Side-chain recognition between a minibinder and an NWD NACHT-NTPase N-terminal domain

The target, from a eukaryotic NWD NACHT-NTPase N-terminal domain-containing protein, is: MADKVISLLGDEAVSAQEAAEKLADPSRTAFVKDGDLSRFEEELDALWNNILSAAEKTPHDEQDKLVDVMRAIKGMSEPVHEGKKIEIWGRETRWDELPLFGGLTRERLDIAQSKSGQAFVNINAFFARLTAANIEDNLLFAIWVFRDALENPAEDEIAQKTSPDLLKAAAVWFIYAAESLAKARDEAEQFDGKVARPGESLAAFRDVPGWRGFCPDRWNVWKTRFASLEKAESLADAKPLINQALDKLNKV

The starting binder, 85 residues long, is: MEEIDIRKGDRVRVNGEEFTVEGILPPPPGAKEKLYSPNSAAVRIVNDERTIDVWLKSDDDRPSPTRVIITEALDEDVKSIEVLR

In silico complex, binder last:
């Protein structure tokens, strides 16, 4: 239950390490003590869902301890039972790969948007912070947010037609993962297939080499279009976050 | 290559044996492993006798935990797959 995670985060007597140990214990014990892969998967699924629910409810600027909990979980020793290693969905995996987490983050990205704008902003901040901390690489989620917010609408329609919550989600990516995004830009990080293809207003670039991921030209589109929002009257509620993001963008 | 649209709850035939799709597990967005990348997904299929996890290459611009479009199987043991809607 997310209430347990939130309670541990708020308890100043409980360190991030102690919280991580308490939260991960059911899944780890199911495998280490009992060798029960079915129970391990079930408890691990619950662990990640409780953390993601807590992230949705934690303001974007108050997530340091939650990120520290994730770091502590990732750093735990490899679970072993009678010489056997953990498996998820028929594949041997490592604990530090955060098994199941990536699939659940993917699911939560969609669900949080339907719940409330604040949950969507909070979860995207969490994903950006995990990326910046090298805990889980979520840069593809950033591309999807930028695609939806800045590339699917025509440039002159963004301020009026893109939801403020989607623009705030883009903003927290720039705020909390500016350096990670800039590194991906400079390294021209690409993705196979269609997952990172440009959005509708940039459809002419869908088959241009270098546009299935990060590149300087695509970055310049994001920066230019996001900067155009600074004076948009329709975005008064989102403006503080937009301005904070623009400050970060101007430094990378 | 023909695209196959698989959804949670579908009936499928894999190597001639029928199953129901119990779940879809899309990979983490940063995964770079051969069988566990943003362009792949695991589909858990079950029938009265067994549960199998099948790794498939997706061709989506945003793979979903409830629906995936695939272009090939990544497991060499999977010789055929079809949806029986």
């Amino acid at each position: 239950m997310a209430d347990k995670v939130i309670s541990l985060l708020g308890d100043e007597a409980v360190s991030a390490q102690e919280a991580a140990e308490k939260l991960a214990d059911p899944s780890r014990t199911a495998f280490v003590k009992d060798g029960d892969l079915s129970r391990f998967e079930e408890e691990l699924d619950a662990l990640w869902n409780n953390i993601l629910s807590a992230a949705e409810k934690t303001p974007h600027d108050e997530q340091d301890k939650l990120v520290d909990v994730m770091r502590a979980i990732k750093g735990m020793s490899e679970p072993v039972h009678e010489g056997k290693k953990i498996e998820i969905w028929g594949r041997e995996t490592r604990w530090d790969e955060l098994p199941l987490f990536g699939g659940l983050t993917r699911e939560r990205l969609d669900i949080a948007q339907s719940k409330s704008g604040q949950a969507f902003v909070n979860i995207n901040a969490f994903f950006a912070r995990l990326t910046a901390a090298n805990i889980e690489d979520n840069l593809l989620f950033a591309i999807w947010v930028f695609r939806d917010a800045l590339e699917n609408p025509a440039e002159d329609e963004i301020a009026q037609k893109t939801s403020p919550d989607l623009l705030k989600a883009a903003a927290v990516w720039f705020i909390y993962a500016a350096e990670s995004l800039a590194k991906a830009r400079d390294e021209a990080e690409q993705f196979d297939g269609k997952v990172a293809r440009p959005g509708e207003s940039l459809a002419a670039f869908r088959d241009v080499p270098g546009w299935r991921g990060f590149c300087p030209d695509r970055w310049n589109v994001w920066k230019t279009r996001f900067a155009s929002l600074e004076k948009a009257e329709s975005l008064a509620d989102a403006k503080p976050l937009i301005n904070q993001a623009l400050d970060k963008l101007n430094k990378v | 290559m023909e695209e196959i649209d698989i959804r949670k709850g579908d009936r499928v035939r894999v190597n001639g044996e029928e199953f129901t799709v119990e779940g879809i597990l899309p990979p983490p967005p940063g995964a770079k492993e051969k069988l566990y990348s943003p362009n792949s997904a695991a589909v858990r299929i079950v029938n009265d006798e067994r549960t199998i996890d099948v790794w498939l290459k997706s061709d989506d611009d945003r793979p979903s935990p409830t629906r995936v479009i695939i272009t090939e199987a990544l497991d060499e043991d999977v010789k055929s797959i079809e949806v029986l809607r």

The target's site combines a loop bearing Trp89 and Arg91, helical surfaces carrying Arg106, Asp110, Phe141 and Trp144, and a loop running from Phe191 to Arg197. All structures and outcomes here come from computation rather than measurement. Each design is made from the running best, initially the starting binder.

I24V+L35F is predicted to leave the binder about as potent as the running best. Binder Ile24 only grazes target Trp89, and valine makes no lasting contact. Phe35 rests against target Arg91 more fully than leucine does, but a few contacts lapse elsewhere, and the pair is not kept.

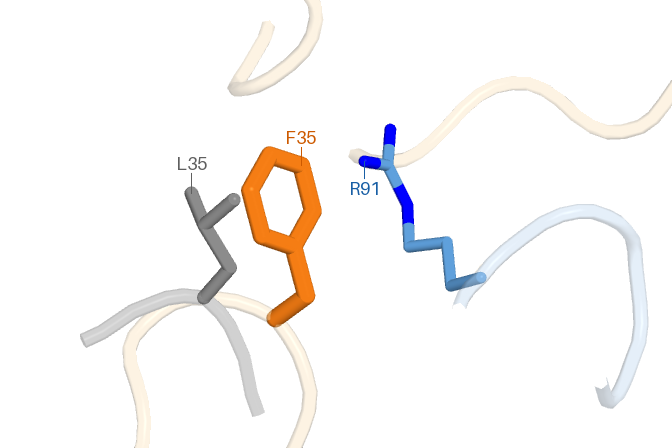
L35F beside target Arg91, with the old side chain in gray, the new in orange and the target in blue. Dashes in these pictures mark polar contacts in a single prediction; only those that persist from model to model count as bonds in the text.

The T66S variant is expected to bind about as well as the running best. Neither side chain at this binder loop position engages the target consistently, so the lost methyl group probably matters little. Threonine stays.

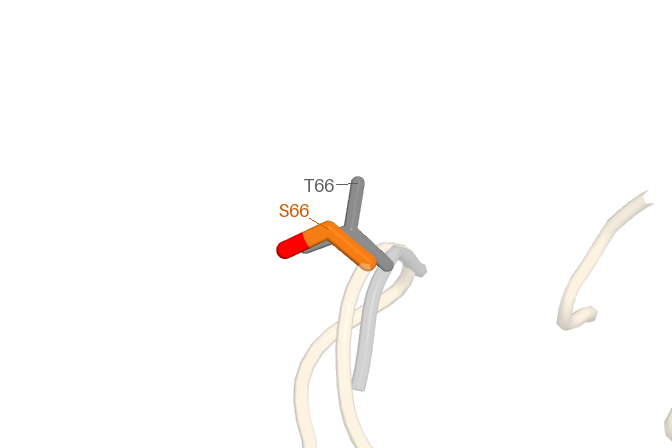
T66S, with no target residue near enough to draw.

Swapping in R44Y is predicted to leave a much weaker binder. On the binder's fourth strand, Arg44 forms a salt bridge with target Glu41 and lies against Trp89. Tyrosine cannot supply the charge, which may explain the loss, although the variant has no reliable modelled pose.

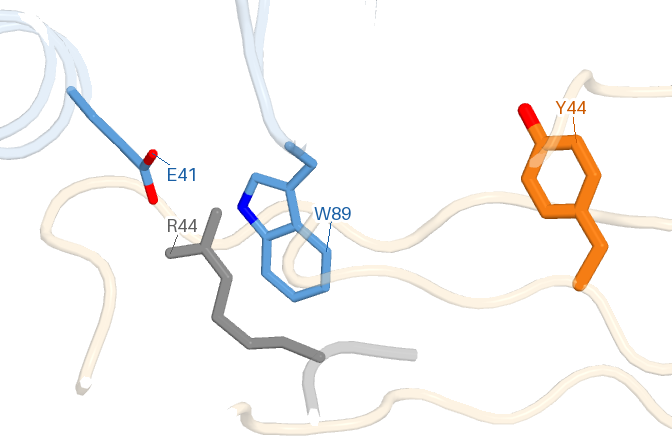
R44Y laid onto the earlier pose, with target Glu41 and Trp89.

S64W makes little difference to computed potency. Binder loop residue Ser64 brushes target Arg106, whereas tryptophan leans on Asp110. Elsewhere, binder Glu33 gains a salt bridge to target Arg91 as binder Trp55 loses touch with it. The changes may cancel, and serine is retained.

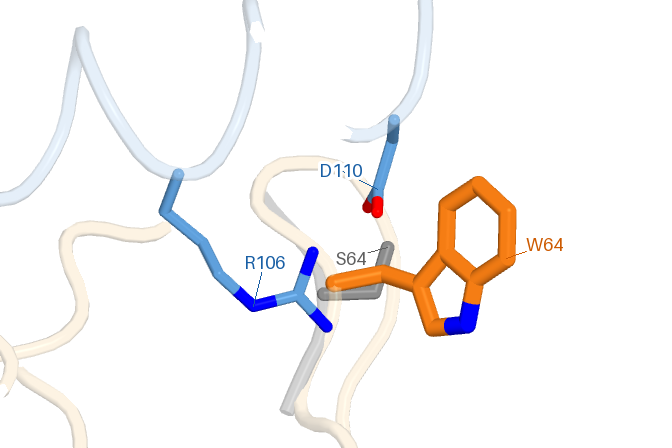
S64W with target Arg106 and Asp110.

The V43A variant is predicted to bind far less avidly than the running best. Binder Val43 hardly meets target Trp89, and the variant cannot be placed with confidence, so contacts do not explain the result. Valine favors β-strands and may support the fourth strand, whose neighboring residues both meet Trp89.

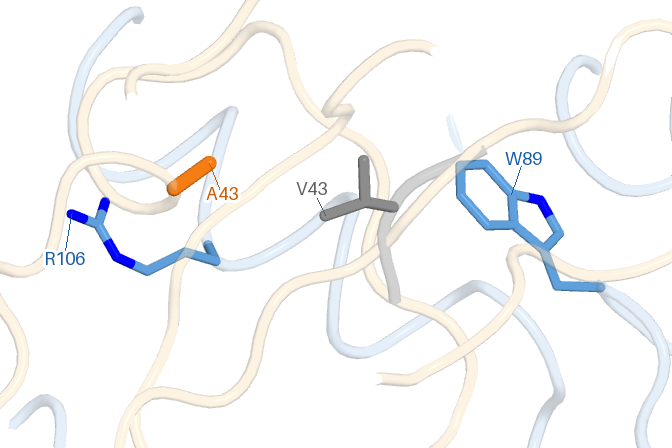
V43A laid onto the earlier pose, with target Trp89 and Arg106.

Swapping in A42P is expected to weaken binding greatly. Binder Ala42, on the same strand, sits against target Trp89, and the variant's placement is uncertain. Proline lacks an amide hydrogen and restricts the backbone, so it plausibly distorts the strand.

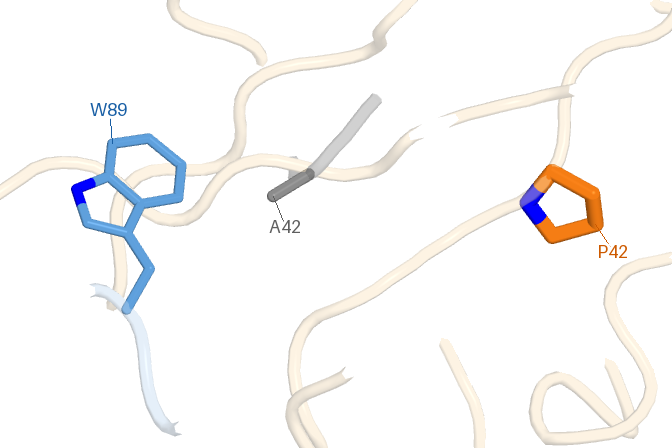
A42P laid onto the earlier pose, with target Trp89.

D53N is predicted to leave the binder about equally potent. On the binder's fifth strand, Asp53 touches target Trp89 and hydrogen-bonds to the backbone of Gly90. Asparagine keeps the packing and bonds to the Trp89 backbone instead, suggesting that the charge is dispensable. The running best is unchanged.

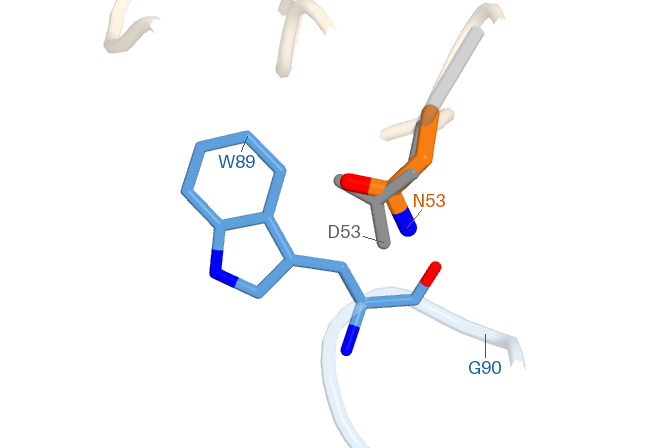
D53N with target Trp89 and Gly90.

The D60K+R62K variant is expected to bind much less avidly. In the binder loop after the fifth strand, Asp60 skims target Lys194 and Val195, while Arg62 lies on Trp144 and Arg106 and forms salt bridges with Asp110 and Asp148. No dependable pose emerges. Lys60 could repel Lys194, and Lys62 lacks the broad guanidinium group suited to bridging two carboxylates, but the effects cannot be separated.

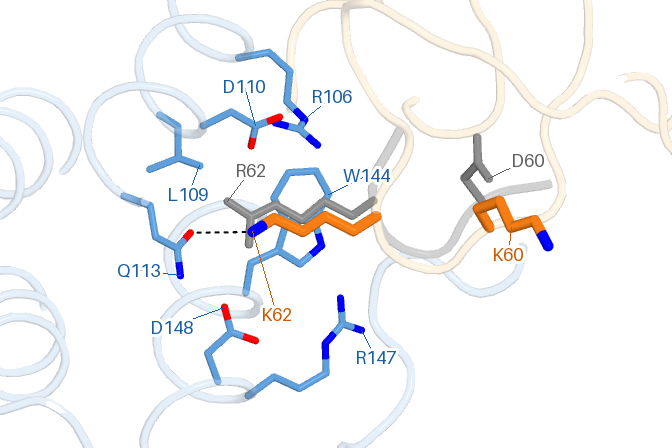
D60K+R62K, with target residues including Arg106, Asp110, Trp144 and Asp148.

Swapping in R67Q is predicted to give a stronger binder, which becomes the running best. Neither residue at this position on the binder's sixth strand holds a target contact. Binder Pro38 gains packing on target Val195 while binder Pro29 loses Leu140, and these shifts do not clearly explain the gain.

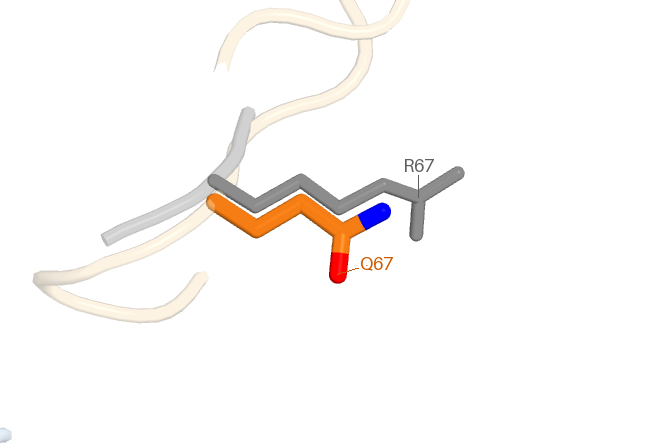
R67Q, with no target residue within drawing range.

N39D is expected to render the binder less potent. Binder loop residue Asn39 hydrogen-bonds to the backbone of target Asp192. Aspartate stays in contact but loses that bond and brings two negative charges together.

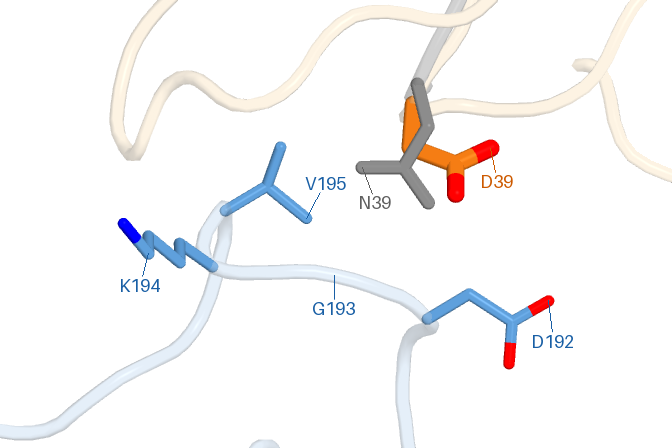
N39D beside the target segment from Asp192 to Val195.

The N39L variant is predicted to bind less avidly than the running best. Leucine also touches target Asp192 without the hydrogen bond. Since an uncharged replacement suffers too, the missing bond is a better common explanation than repulsion. Asn39 remains.

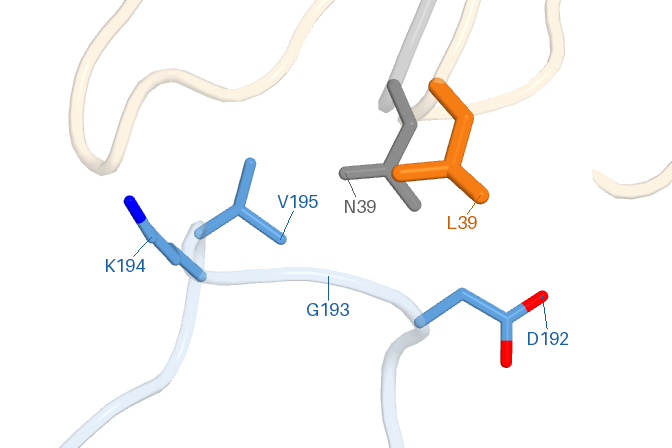
N39L beside target Asp192, Gly193, Lys194 and Val195.

Swapping in P29A is expected to leave a weaker binder. From its binder loop, Pro29 nestles against target Gly102, Asn138 and Phe141, while alanine maintains none of these contacts. The ring probably supplies both nonpolar surface and a useful backbone shape.

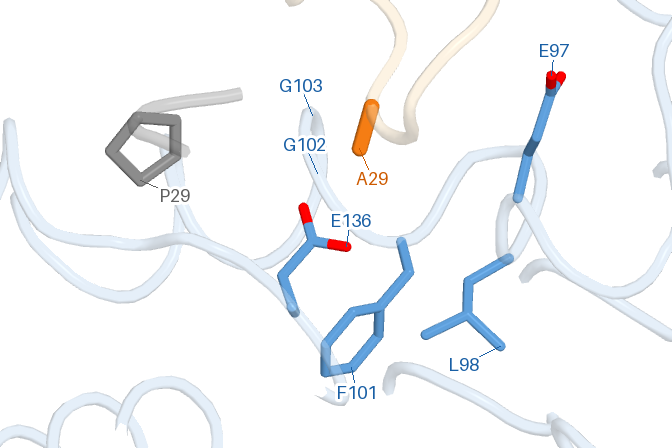
P29A, with the old binder laid onto the new pose and target residues including Phe101, Gly102 and Gly103.

P65A is predicted to render the binder more potent, and it joins R67Q in the running best. Both residues at this binder loop position touch target Glu107, but Ala65 adds a backbone hydrogen bond to Asp110, plausibly because removing the ring frees an amide hydrogen. Binder Tyr36 also gains a bond to the target's Gly103 backbone, while binder Gly30 loses one to Asp137.

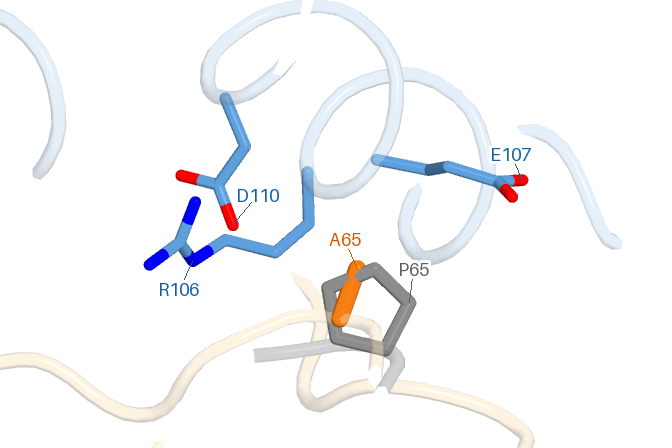
P65A with target Arg106, Glu107 and Asp110.

The G23M+D59Q variant is expected to bind far less avidly. On the binder's third strand, methionine presses on target Trp89, which glycine scarcely reaches. On the fifth, glutamine gives up the salt bridge and most of the contact between Asp59 and target Lys194. That loss is a reasonable suspect, but crowding by Met23 could also contribute.

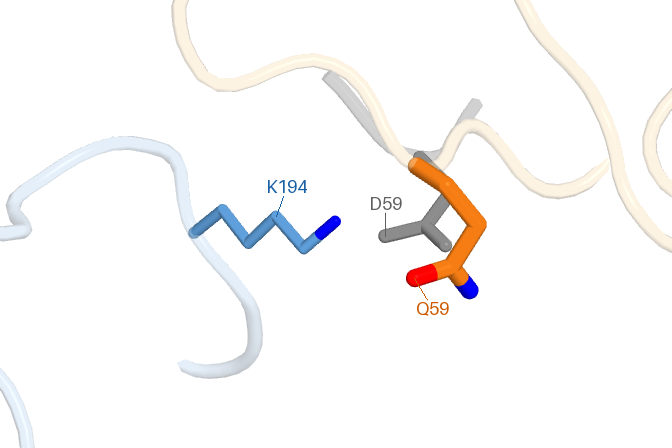
D59Q with target Lys194.

Swapping in P63E is predicted to weaken the binder markedly. Binder loop residue Pro63 rests on target Trp144 and Val195, and its backbone hydrogen-bonds to Arg106. Glutamate trades these for packing and a salt bridge with Arg106. An exposed ion pair apparently cannot replace the ring's fit and its hold on the loop.

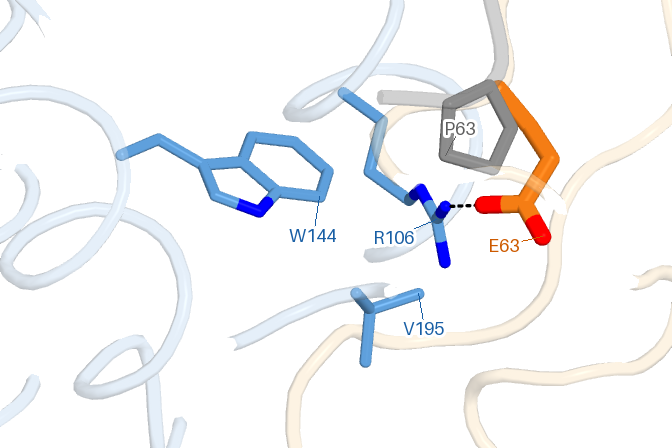
P63E with target Arg106, Trp144 and Val195.

D60N lowers the binder's computed potency. Both side chains in this binder loop make only glancing contact with target Lys194 and Val195, so direct contacts explain little. The negative charge may help at a distance near Lys194, or stabilize the loop. Either reading fits the earlier result with Lys60.

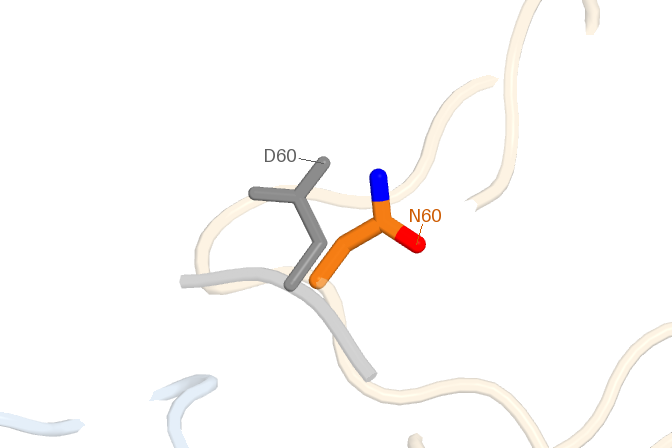
D60N, with no target residue close enough to show.

The P27G+S37G variant is predicted to bind more avidly than the running best, and both substitutions are kept. Binder Pro27 only brushes target Gly102 and Arg106, while Ser37 and both new glycines have no persistent contact. Binder Leu25 gains target Leu100 and Gly103, and Pro29 regains Leu140, though other packing is lost. Added flexibility may let the loop settle differently, but neither glycine can be credited alone.

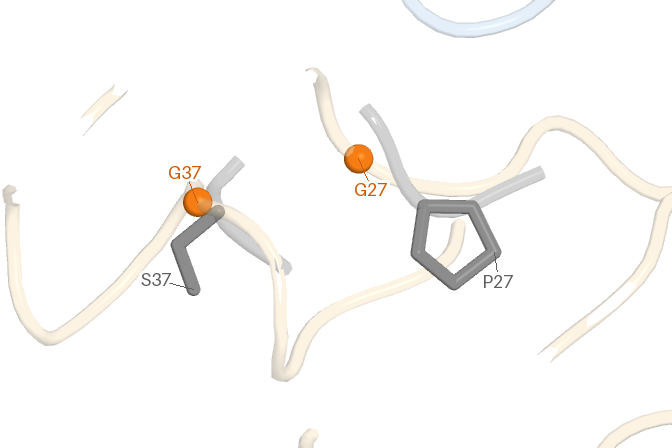
P27G+S37G, with no target residue near enough to appear.

The best design overall carries P27G+S37G+P65A+R67Q. It has a confidently modelled interface and is predicted to bind far more strongly than the starting binder.

Its sequence is: MEEIDIRKGDRVRVNGEEFTVEGILPGPPGAKEKLYGPNSAAVRIVNDERTIDVWLKSDDDRPSATQVIITEALDEDVKSIEVLR

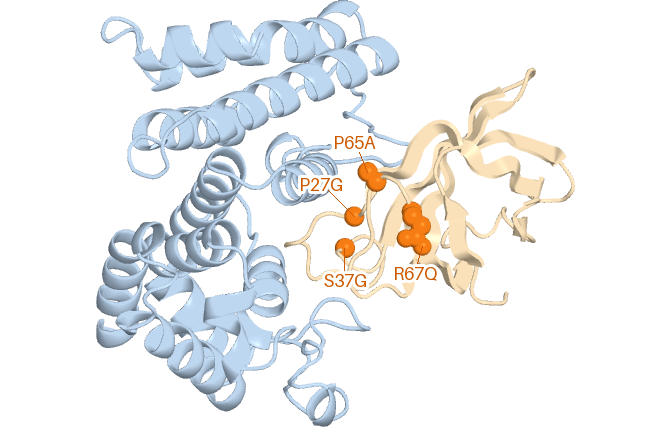
The final complex, with the target pale blue, the binder pale orange and the changed side chains as orange spheres.

The predictions favor a binder that surrounds target Trp89 with Leu25, Ala42, Arg44 and a polar side chain, aspartate or asparagine, at position 53. Arg44 also pairs with target Glu41, and Val43 is best left in place to support its strand. Target Phe141 favors the ring of binder Pro29, and the Asp192 backbone favors the amide of binder Asn39. The binder loop near Trp144 does best with Asp60 and Pro63, while Asp59, Asp61 and Arg62 match target Lys194, Arg197 and the Asp110–Asp148 pair, although those three are not tested singly.

The predictions disfavor proline or a trimmed valine in the binder's fourth strand, removal of its charges at 44 and 60, and new contacts bought at the cost of established ones. The predicted gains lie at the margins of the interface, with glycines together at 27 and 37, alanine at 65 and glutamine at 67. Proline is thus favored at 29 and 63, where replacing it costs packing, and is dispensable at 27 and 65.